A phenylalanine on the target, touched by three side chains from one binder helix, marks one end of this binding site. Arginines lie around it, and a leucine-rich helical surface forms much of the rest. The target is an AraC-family transcriptional regulator from Gammaproteobacteria, possibly a single domain of it, and the binder is an 86-residue minibinder.

Target sequence: MLYIPQKWVSESLQARGMGDISVVQAAFQSTLTDDHNLIRAIAQAFDALHNSEGRLARDESLDRLLAHLMPHVALKPAEELTDSLVRMNRVRDYLYEHLSRNPGLDELANISGIDRFRLSRQFKAAFGQSPHAYLIRLRLRTARQLLASGFSPSLVASRTGFADQSHLGRWFKRAYRMSPAIFQSHCSNVLY

Starting binder sequence: SFPFKNFFGKSPSGQELLLDFLDAVIRTLPPDQVAQIAFFAVNEVDPDADVLQQIIDRLKARYAEEPDESLKALIDTFEFRLEKKQ

Backbone model:
Amino acid sequence: MLYIPQKWVSESLQARGMGDISVVQAAFQSTLTDDHNLIRAIAQAFDALHNSEGRLARDESLDRLLAHLMPHVALKPAEELTDSLVRMNRVRDYLYEHLSRNPGLDELANISGIDRFRLSRQFKAAFGQSPHAYLIRLRLRTARQLLASGFSPSLVASRTGFADQSHLGRWFKRAYRMSPAIFQSHCSNVLY
Amino acid sequence: SFPFKNFFGKSPSGQELLLDFLDAVIRTLPPDQVAQIAFFAVNEVDPDADVLQQIIDRLKARYAEEPDESLKALIDTFEFRLEKKQ
């Protein structure tokens, strides 16, 4: 897989690549130079988004893009992605139901049915964050709700699985840009 | 994998193209191919919350017509990602 991470290239295609095949070729010359039909389909699709030829012309250009793109998409066996997402959803739900506990990666691997190395990678691929980052986010969301309901910061910390009020405070301030106590004082105008 | 980020950037027109492309994918391909293409495209582009919501809505419409485990797993995954953006 060749990778072309240039934001400038993407913006140039979107601003200028209105059917200009040479712009598309320059952006992807090391990756797509041998598939001129795909390059043309890309240029036509960008053009169709910005012209006034109507829905039919737009739909036809997108269908041609899809047809020429599919040979370049490296699809894995159908069940591999689905199995991964189902297993990761199970781990996500387990963390939600047990947010006050401190499960280790071996426990989560057991829940998912795959080894802990693959678990960490697949969880981040599925959800964009590690299991620990997700757990902290869950705890913070729950903590915010409990604070708004009037529970003290120390009780909130214990109910949401933070080690103590200081531990909660550090994460809470990072996420919400204020301490739990200050957040709670703002809520008193609404609750009372 | 295909470099979706080079075609469907985070600019307004890039995300419009992503949505139109995924709409065509969702309407025309088998569910397992839909799930793989949508998963990789969303991961590559990381679209804004309003675009991700529209992708989810189309996946749900396809699921209602043709229930499938890969679509269900993907919808659940994308709804979770949407919550992070809000």
């Amino acid at each position: 897989m060749l990778y072309i991470p240039q934001k400038w290239v993407s913006e140039s295609l979107q601003a200028r690549g209105m059917g200009d095949i040479s712009v598309v070729q320059a952006a992807f010359q090391s990756t797509l130079t041998d598939d001129h039909n795909l390059i043309r389909a890309i240029a036509q699709a960008f053009d169709a988004l910005h012209n006034s030829e109507g829905r039919l012309a737009r739909d036809e250009s997108l269908d041609r893009l899809l047809a020429h793109l599919m040979p370049h998409v490296a699809l894995k066996p159908a069940e591999e992605l689905t199995d991964s997402l189902v297993r990761m959803n199970r781990v996500r739900d387990y963390l939600y139901e047990h947010l006050s506990r401190n499960p280790g990666l071996d426990e989560l691997a057991n829940i998912s049915g795959i080894d802990r190395f693959r678990l960490s990678r697949q969880f981040k691929a599925a959800f964009g964050q590690s299991p620990h980052a997700y757990l902290i986010r869950l705890r913070l969301r729950t903590a915010r709700q409990l604070l708004a309901s009037g529970f003290s910061p120390s009780l909130v910390a214990s109910r949401t699985g933070f080690a103590d009020q200081s531990h909660l405070g550090r994460w809470f301030k990072r996420a919400y840009r204020m301490s739990p106590a200050i957040f709670q004082s703002h809520c008193s105008n609404v609750l009372y | 994998s295909f470099p979706f980020k080079n075609f469907f950037g985070k600019s307004p027109s890039g995300q419009e193209l992503l949505l139109d492309f995924l709409d065509a994918v969702i309407r025309t391909l088998p569910p397992d191919q839909v799930a793989q293409i949508a998963f990789f495209a969303v991961n590559e582009v990381d679209p804004d919350a309003d675009v991700l919501q529209q992708i989810i809505d189309r996946l749900k419409a396809r699921y209602a017509e043709e229930p499938d485990e890969s679509l269900k797993a993907l919808i659940d995954t994308f709804e979770f990602r949407l919550e992070k953006k809000q």

All structures and binding changes here come from a computed assessment of each variant's interface, not from measurement.

## Candidate 1: Q36W/T77L

Problem: Binder Gln36 rests against target Leu75 and Leu81 and hydrogen-bonds to the Lys76 backbone, while binder Thr77 touches target Leu85, Ala126 and Phe127. Rank Q36W/T77L against the starting design: which is predicted to bind more strongly?

Solution: The starting design, which remains the running best. The variant cannot be placed reliably on the target. Both replacements add bulk and remove polar groups, and either could be responsible.

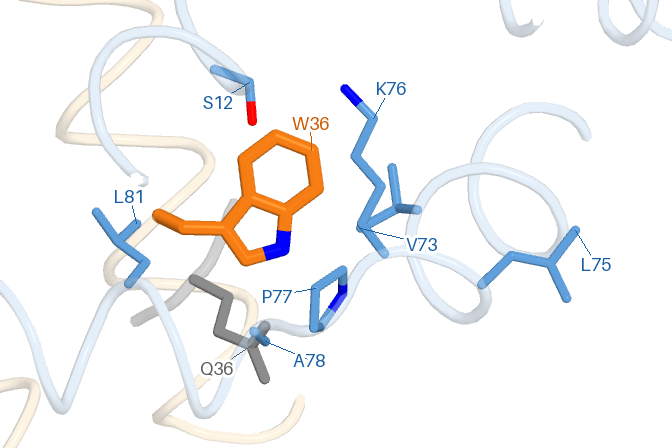
Q36W near target Leu75, Lys76 and Leu81, with the old side chain gray, the new one orange and target residues blue. In every panel, a dashed line is a polar contact in that particular model; a bond that most other predictions lack is treated as absent in the text.

## Candidate 2: F8L

Problem: Binder Phe8 lies in a loop and makes no consistent target contact. Is a colleague right that F8L binds more poorly than the running best?

Solution: No, predicted binding is comparable, and Phe8 stays. The binder shifts, bringing its Leu8 and Ser13 against target Phe46 while its Phe2, Val25 and Leu29 lose hydrophobic contacts. The gains and losses may cancel.

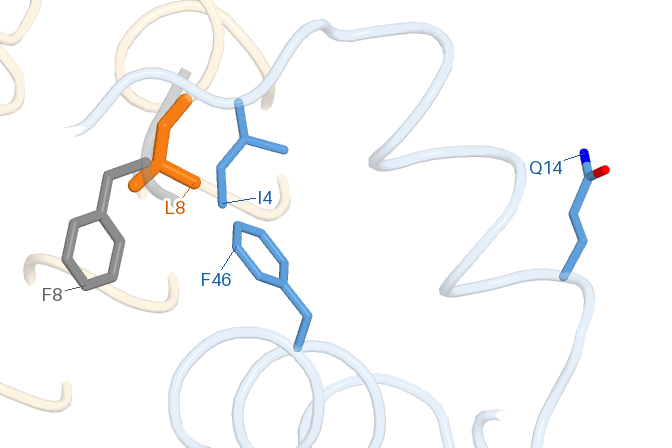
F8L with target Ile4, Gln14 and Phe46.

## Candidate 3: F39E

Problem: Phe39, in binder helix 3, sits against target Leu81, Leu85, Ala125 and Ala126. Where does F39E stand relative to the running best?

Solution: Behind it in predicted binding, so Phe39 stays. No dependable bound arrangement emerges. Glutamate probably fits poorly because these nonpolar side chains offer its charge nothing in exchange for lost water.

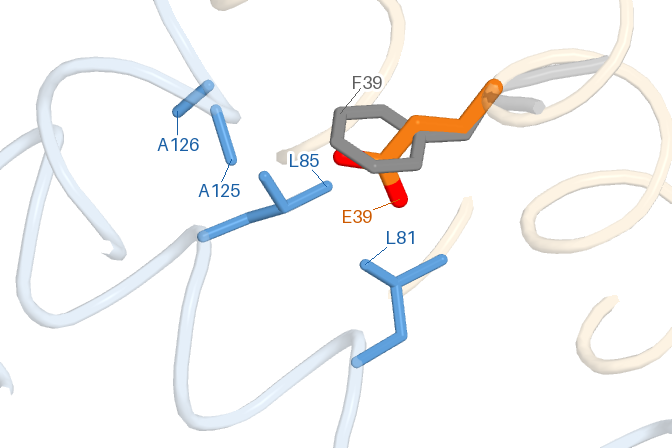
F39E laid onto the earlier design's pose, with target Leu81, Leu85, Ala125 and Ala126.

## Candidate 4: A24R

Problem: Ala24, in binder helix 2, only grazes target Asp63 and Leu66. Consider A24R. Does it raise, lower or preserve binding?

Solution: It raises predicted binding and joins the running best. Arg24 lies along target Leu62 and forms a salt bridge with Asp63. The likely benefit is reach: a longer side chain can cover the leucine and bring a polar tip to the aspartate.

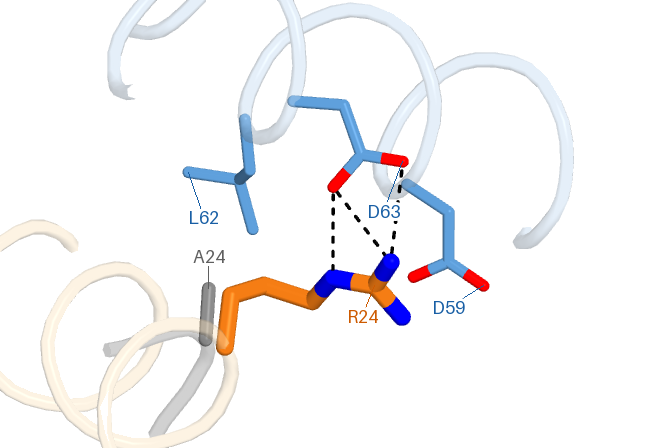
A24R with target Asp59, Leu62 and Asp63.

## Candidate 5: E69N

Problem: Glu69, in binder helix 5, touches target Thr82. Between E69N and the running best, which binds more strongly?

Solution: Neither; they look equivalent in the prediction, and Glu69 is retained. The shorter asparagine hardly reaches Thr82, suggesting that neither this contact nor the negative charge contributes much.

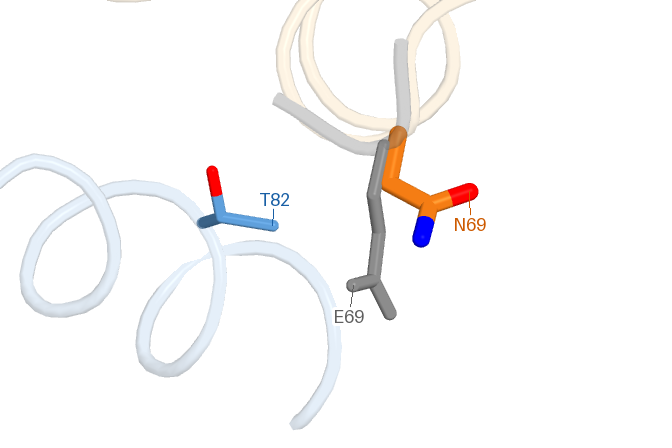
E69N beside target Thr82.

## Candidate 6: T77F

Problem: Thr77, in binder helix 5, nestles among target Leu85, Ala126 and Phe127. Is it true, as a colleague thinks, that T77F binds more poorly than the running best?

Solution: Yes, predicted binding is far poorer, and Thr77 stays. The variant has no trustworthy placement. The space is probably too tight for a ring, a reading also consistent with Q36W/T77L.

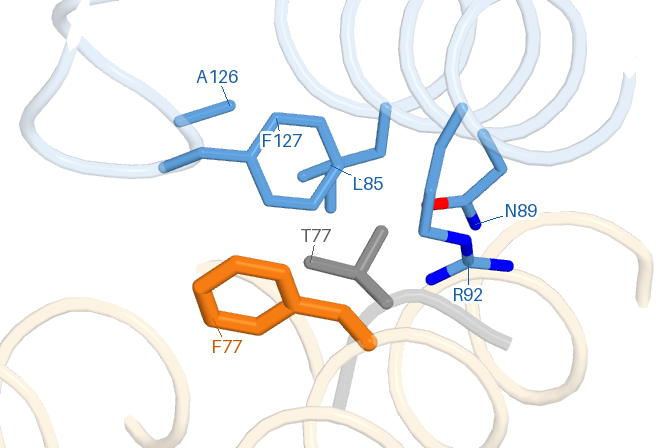
T77F among target Leu85, Asn89, Arg92, Ala126 and Phe127.

## Candidate 7: K84I

Problem: Lys84, in binder helix 5, touches target Gln129 and Arg137 and hydrogen-bonds to the Gly128 backbone. Where does K84I stand against the running best?

Solution: Ahead in predicted binding, so it is carried forward. Ile84 gives up the Gly128 bond but keeps the other contacts, and its backbone hydrogen-bonds to target Arg137. Removing a positive charge beside that arginine, while keeping a nonpolar surface, plausibly helps.

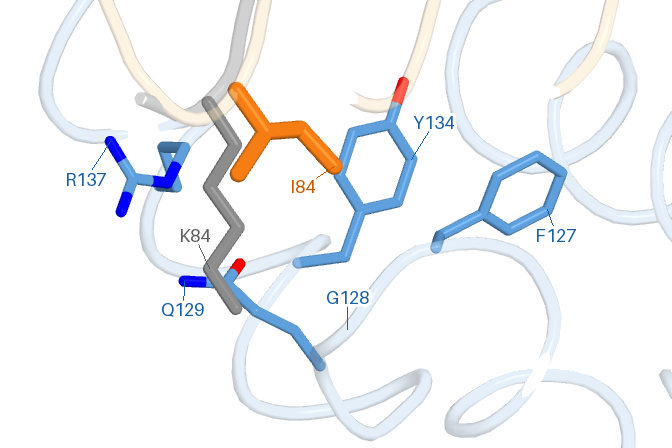
K84I with target Gly128, Gln129, Tyr134 and Arg137.

## Candidate 8: F80T

Problem: Phe80, also in binder helix 5, contacts target Arg92, Tyr96, Phe127 and Tyr134. Does F80T raise, lower or preserve binding?

Solution: It raises predicted binding greatly and enters the running best. Thr80 loses target Tyr96 but keeps the other neighbors and adds a hydrogen bond to Arg92. Binder Asp76 now meets target Asn89, and the backbone of binder Glu83 bonds to target Arg137. A small polar residue may let the whole helix settle better.

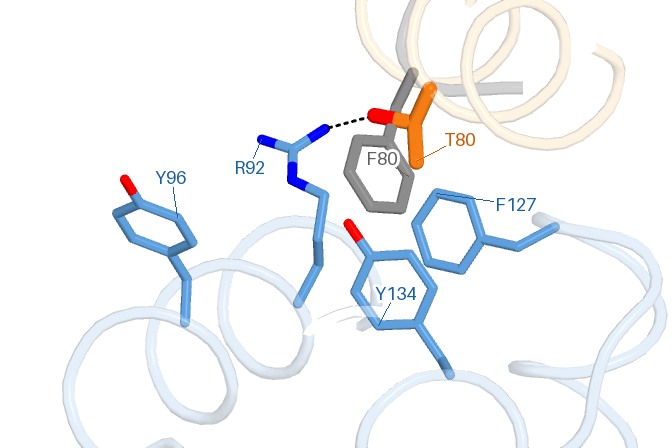
F80T with target Arg92, Tyr96, Phe127 and Tyr134.

## Candidate 9: F7A/F40Q

Problem: Phe7, in binder helix 1, touches target Phe28 and Ile42, while Phe40, in binder helix 3, has no regular target partner. Rank F7A/F40Q against the running best: which binds more strongly?

Solution: The variant is predicted to be stronger, and both replacements are kept. The binder repositions, with Ala7 against target Ile42 and Leu69, and Gln40 against target Leu75. Binder Pro3 and Phe4 also reach target Val73. The new seating may explain the gain, but neither replacement can be credited alone.

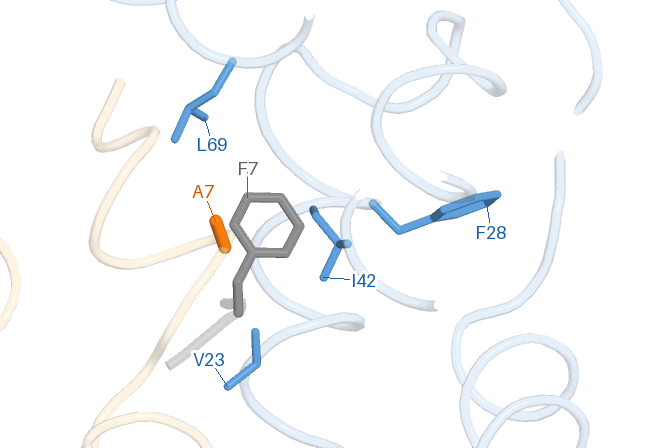
F7A with target Val23, Phe28, Ile42 and Leu69.

## Candidate 10: N6V

Problem: Asn6, in binder helix 1, touches target Ala26 and Ala27 and hydrogen-bonds to Ser30. A colleague expects N6V to bind more poorly than the running best. Do you agree?

Solution: No, computed binding is comparable, and Asn6 remains. Valine cannot make the side-chain hydrogen bond, but it meets target Ala27 and Leu32, and that nonpolar contact may compensate.

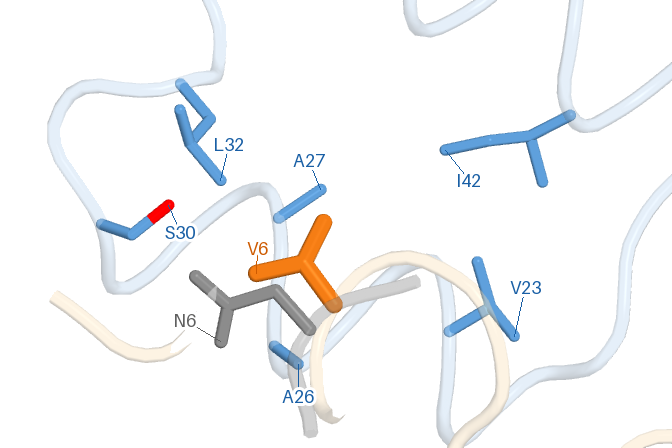
N6V near target Ala26, Ala27, Ser30 and Leu32.

## Candidate 11: A7L

Problem: Binder Ala7 lies against target Ile42 and Leu69. Where does A7L stand relative to the running best?

Solution: Level with it in the prediction, so Ala7 stays. Leu7 keeps both partners and adds target Leu65, but binder Phe8 loses its own contact with that leucine. The extra bulk seems to redistribute packing without improving it.

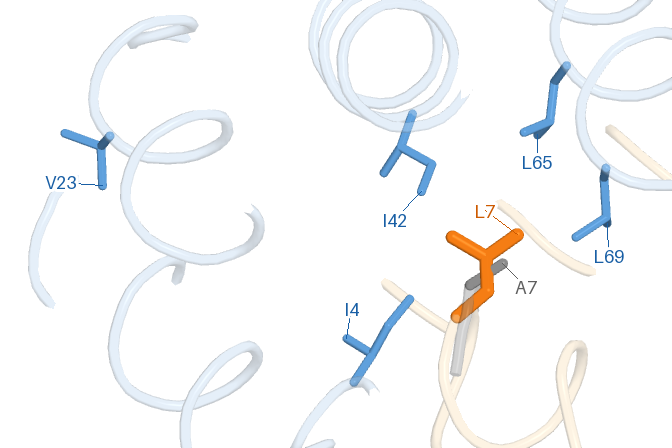
A7L with target Ile42, Leu65 and Leu69.

## Candidate 12: D32G

Problem: Asp32, in binder helix 3, leans on target Ala78. Consider D32G. Does binding rise, fall or hold?

Solution: Predicted binding holds, and the running best is unchanged. Glycine merely brushes Ala78, so the aspartate side chain probably adds little to this interface.

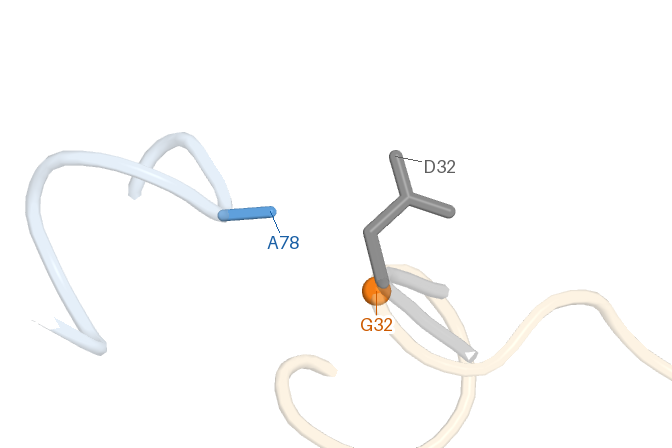
D32G beside target Ala78.

## Candidate 13: D76E/E83Q

Problem: In binder helix 5, Asp76 touches target Asn89 and forms a salt bridge with Arg92, while binder Glu83 forms one with target Arg141. Which binds more strongly, D76E/E83Q or the running best?

Solution: Neither; they are modelled as equivalent, and the pair is not adopted. Both salt bridges give way to hydrogen bonds from the binder backbone, Glu76 to target Arg92 and Gln83 to target Arg137 and Arg141. The bridges may be worth little, as is common where water competes for charged groups.

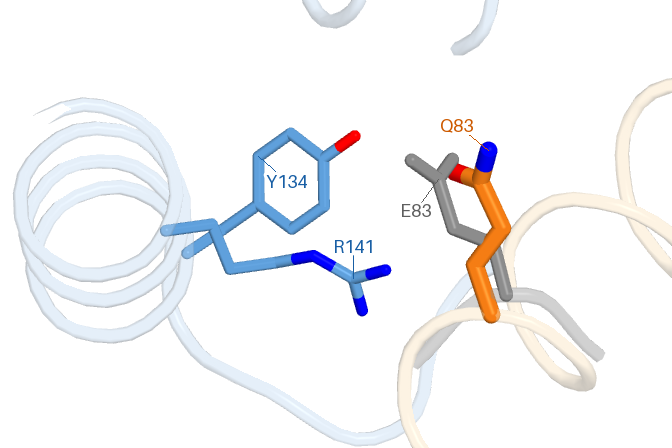
E83Q with target Tyr134 and Arg141.

## Candidate 14: R24Y

Problem: Binder Arg24 now covers target Leu62 and forms salt bridges with Asp59 and Asp63. Is a colleague right that R24Y binds more poorly than the running best?

Solution: No, predicted binding is similar, and Arg24 is retained. Tyr24 touches the same target residues and hydrogen-bonds to Asp63. This suggests that length and a hydrogen-bond donor matter more here than positive charge.

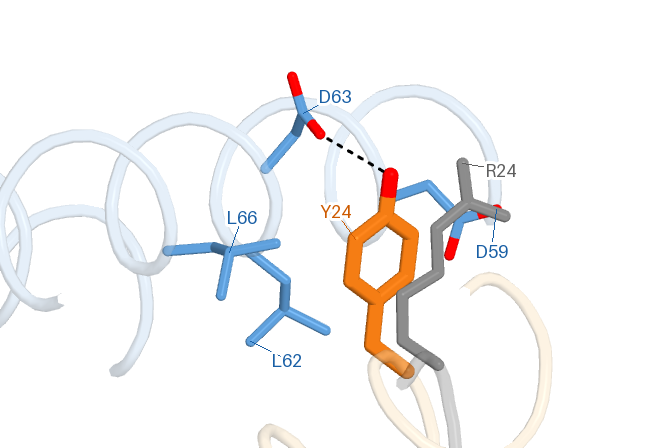
R24Y with target Asp59, Leu62, Asp63 and Leu66.

## Candidate 15: F21H

Problem: Phe21, in binder helix 2, presses against target Leu65 and Leu66. Where would you place F21H relative to the running best?

Solution: Behind it in predicted binding, so Phe21 stays. His21 finds no lasting contact, and as the binder shifts, its Pro3 and Phe4 leave target Val73. A smaller, more polar ring is probably a poor match for the leucines.

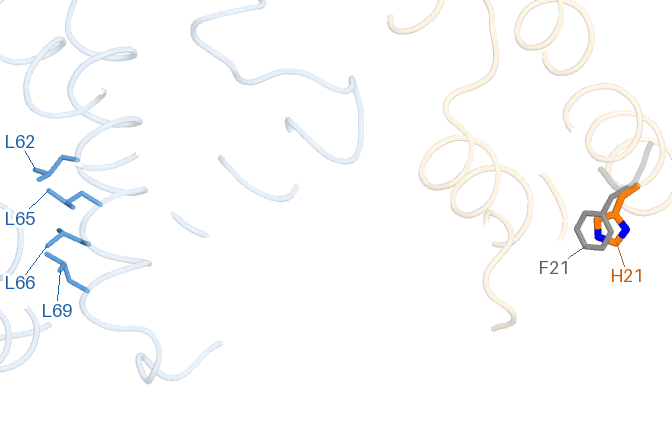
F21H with target Leu62, Leu65, Leu66 and Leu69.

## Candidate 16: N6K

Problem: Binder Asn6 sits by target Ala26 and Ala27, hydrogen-bonded to Ser30. Does N6K raise, lower or preserve binding?

Solution: It preserves predicted binding and is not carried forward. Lys6 hydrogen-bonds to target Ser30 and Thr31. Since asparagine, valine and lysine fare alike, this position appears to accept varied chemistry.

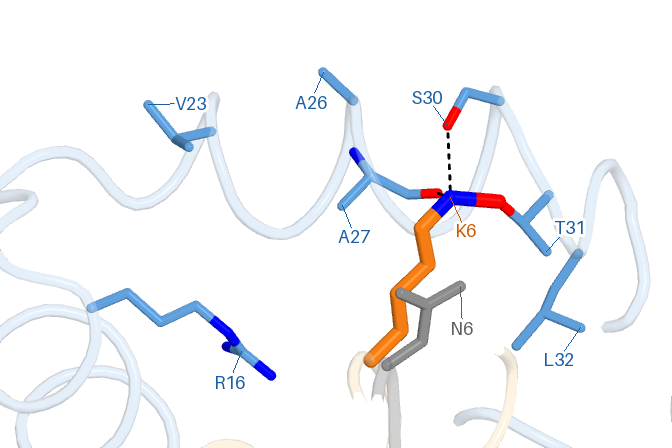
N6K near target Ala26, Ala27, Ser30 and Thr31.

## Candidate 17: F21E

Problem: The ring of binder Phe21 contacts target Leu65 and Leu66. Rank F21E against the running best: which binds more strongly?

Solution: The running best is predicted to be stronger and is kept. Glu21 makes no stable contact, and the binder moves, losing contacts at its Pro3 and Phe4. As with histidine, the likely cause is a polar group facing a hydrophobic surface.

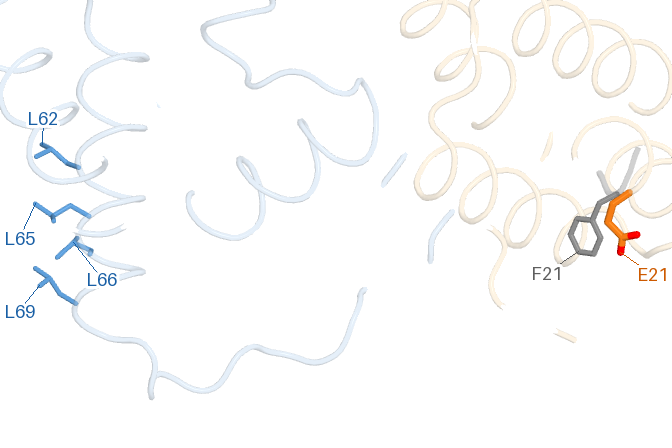
F21E with target Leu62, Leu65, Leu66 and Leu69.

## The overall best

The best design of the series carries F7A/A24R/F40Q/F80T/K84I. It ranks far above the start in predicted binding, and its interface is modelled with confidence.

Final binder sequence: SFPFKNAFGKSPSGQELLLDFLDRVIRTLPPDQVAQIAFQAVNEVDPDADVLQQIIDRLKARYAEEPDESLKALIDTFETRLEIKQ

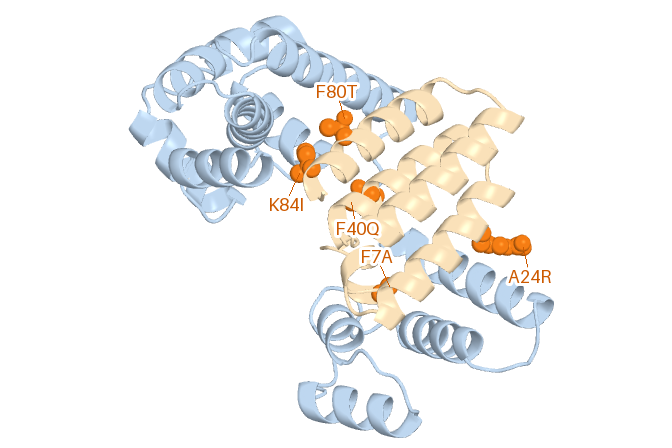
The whole final complex, with the target pale blue, the binder pale orange and side chains that differ from the start as orange spheres.

## What this target wants

The predictions favor hydrophobic side chains on the target's leucines: binder Phe21 against target Leu65 and Leu66, and binder Phe39 against target Leu81 and Leu85. At binder position 24 they favor a long side chain with a polar tip, arginine or tyrosine, that reaches across target Leu62 to Asp63.

Around target Phe127, they favor compact threonines at binder positions 77 and 80, which can hydrogen-bond to target Asn89 and Arg92, and nonpolar isoleucine over lysine at binder position 84. Binder Ala7 and Gln40 are supported only as a pair, with leucine serving equally at position 7. Binder positions 6, 8, 32 and 69 tolerate the replacements tried, as do 76 and 83 together.

The choices to avoid, according to the predictions, are a polar or charged residue at binder position 21, an acidic one at 39, and a bulky phenyl ring at 77 or 80.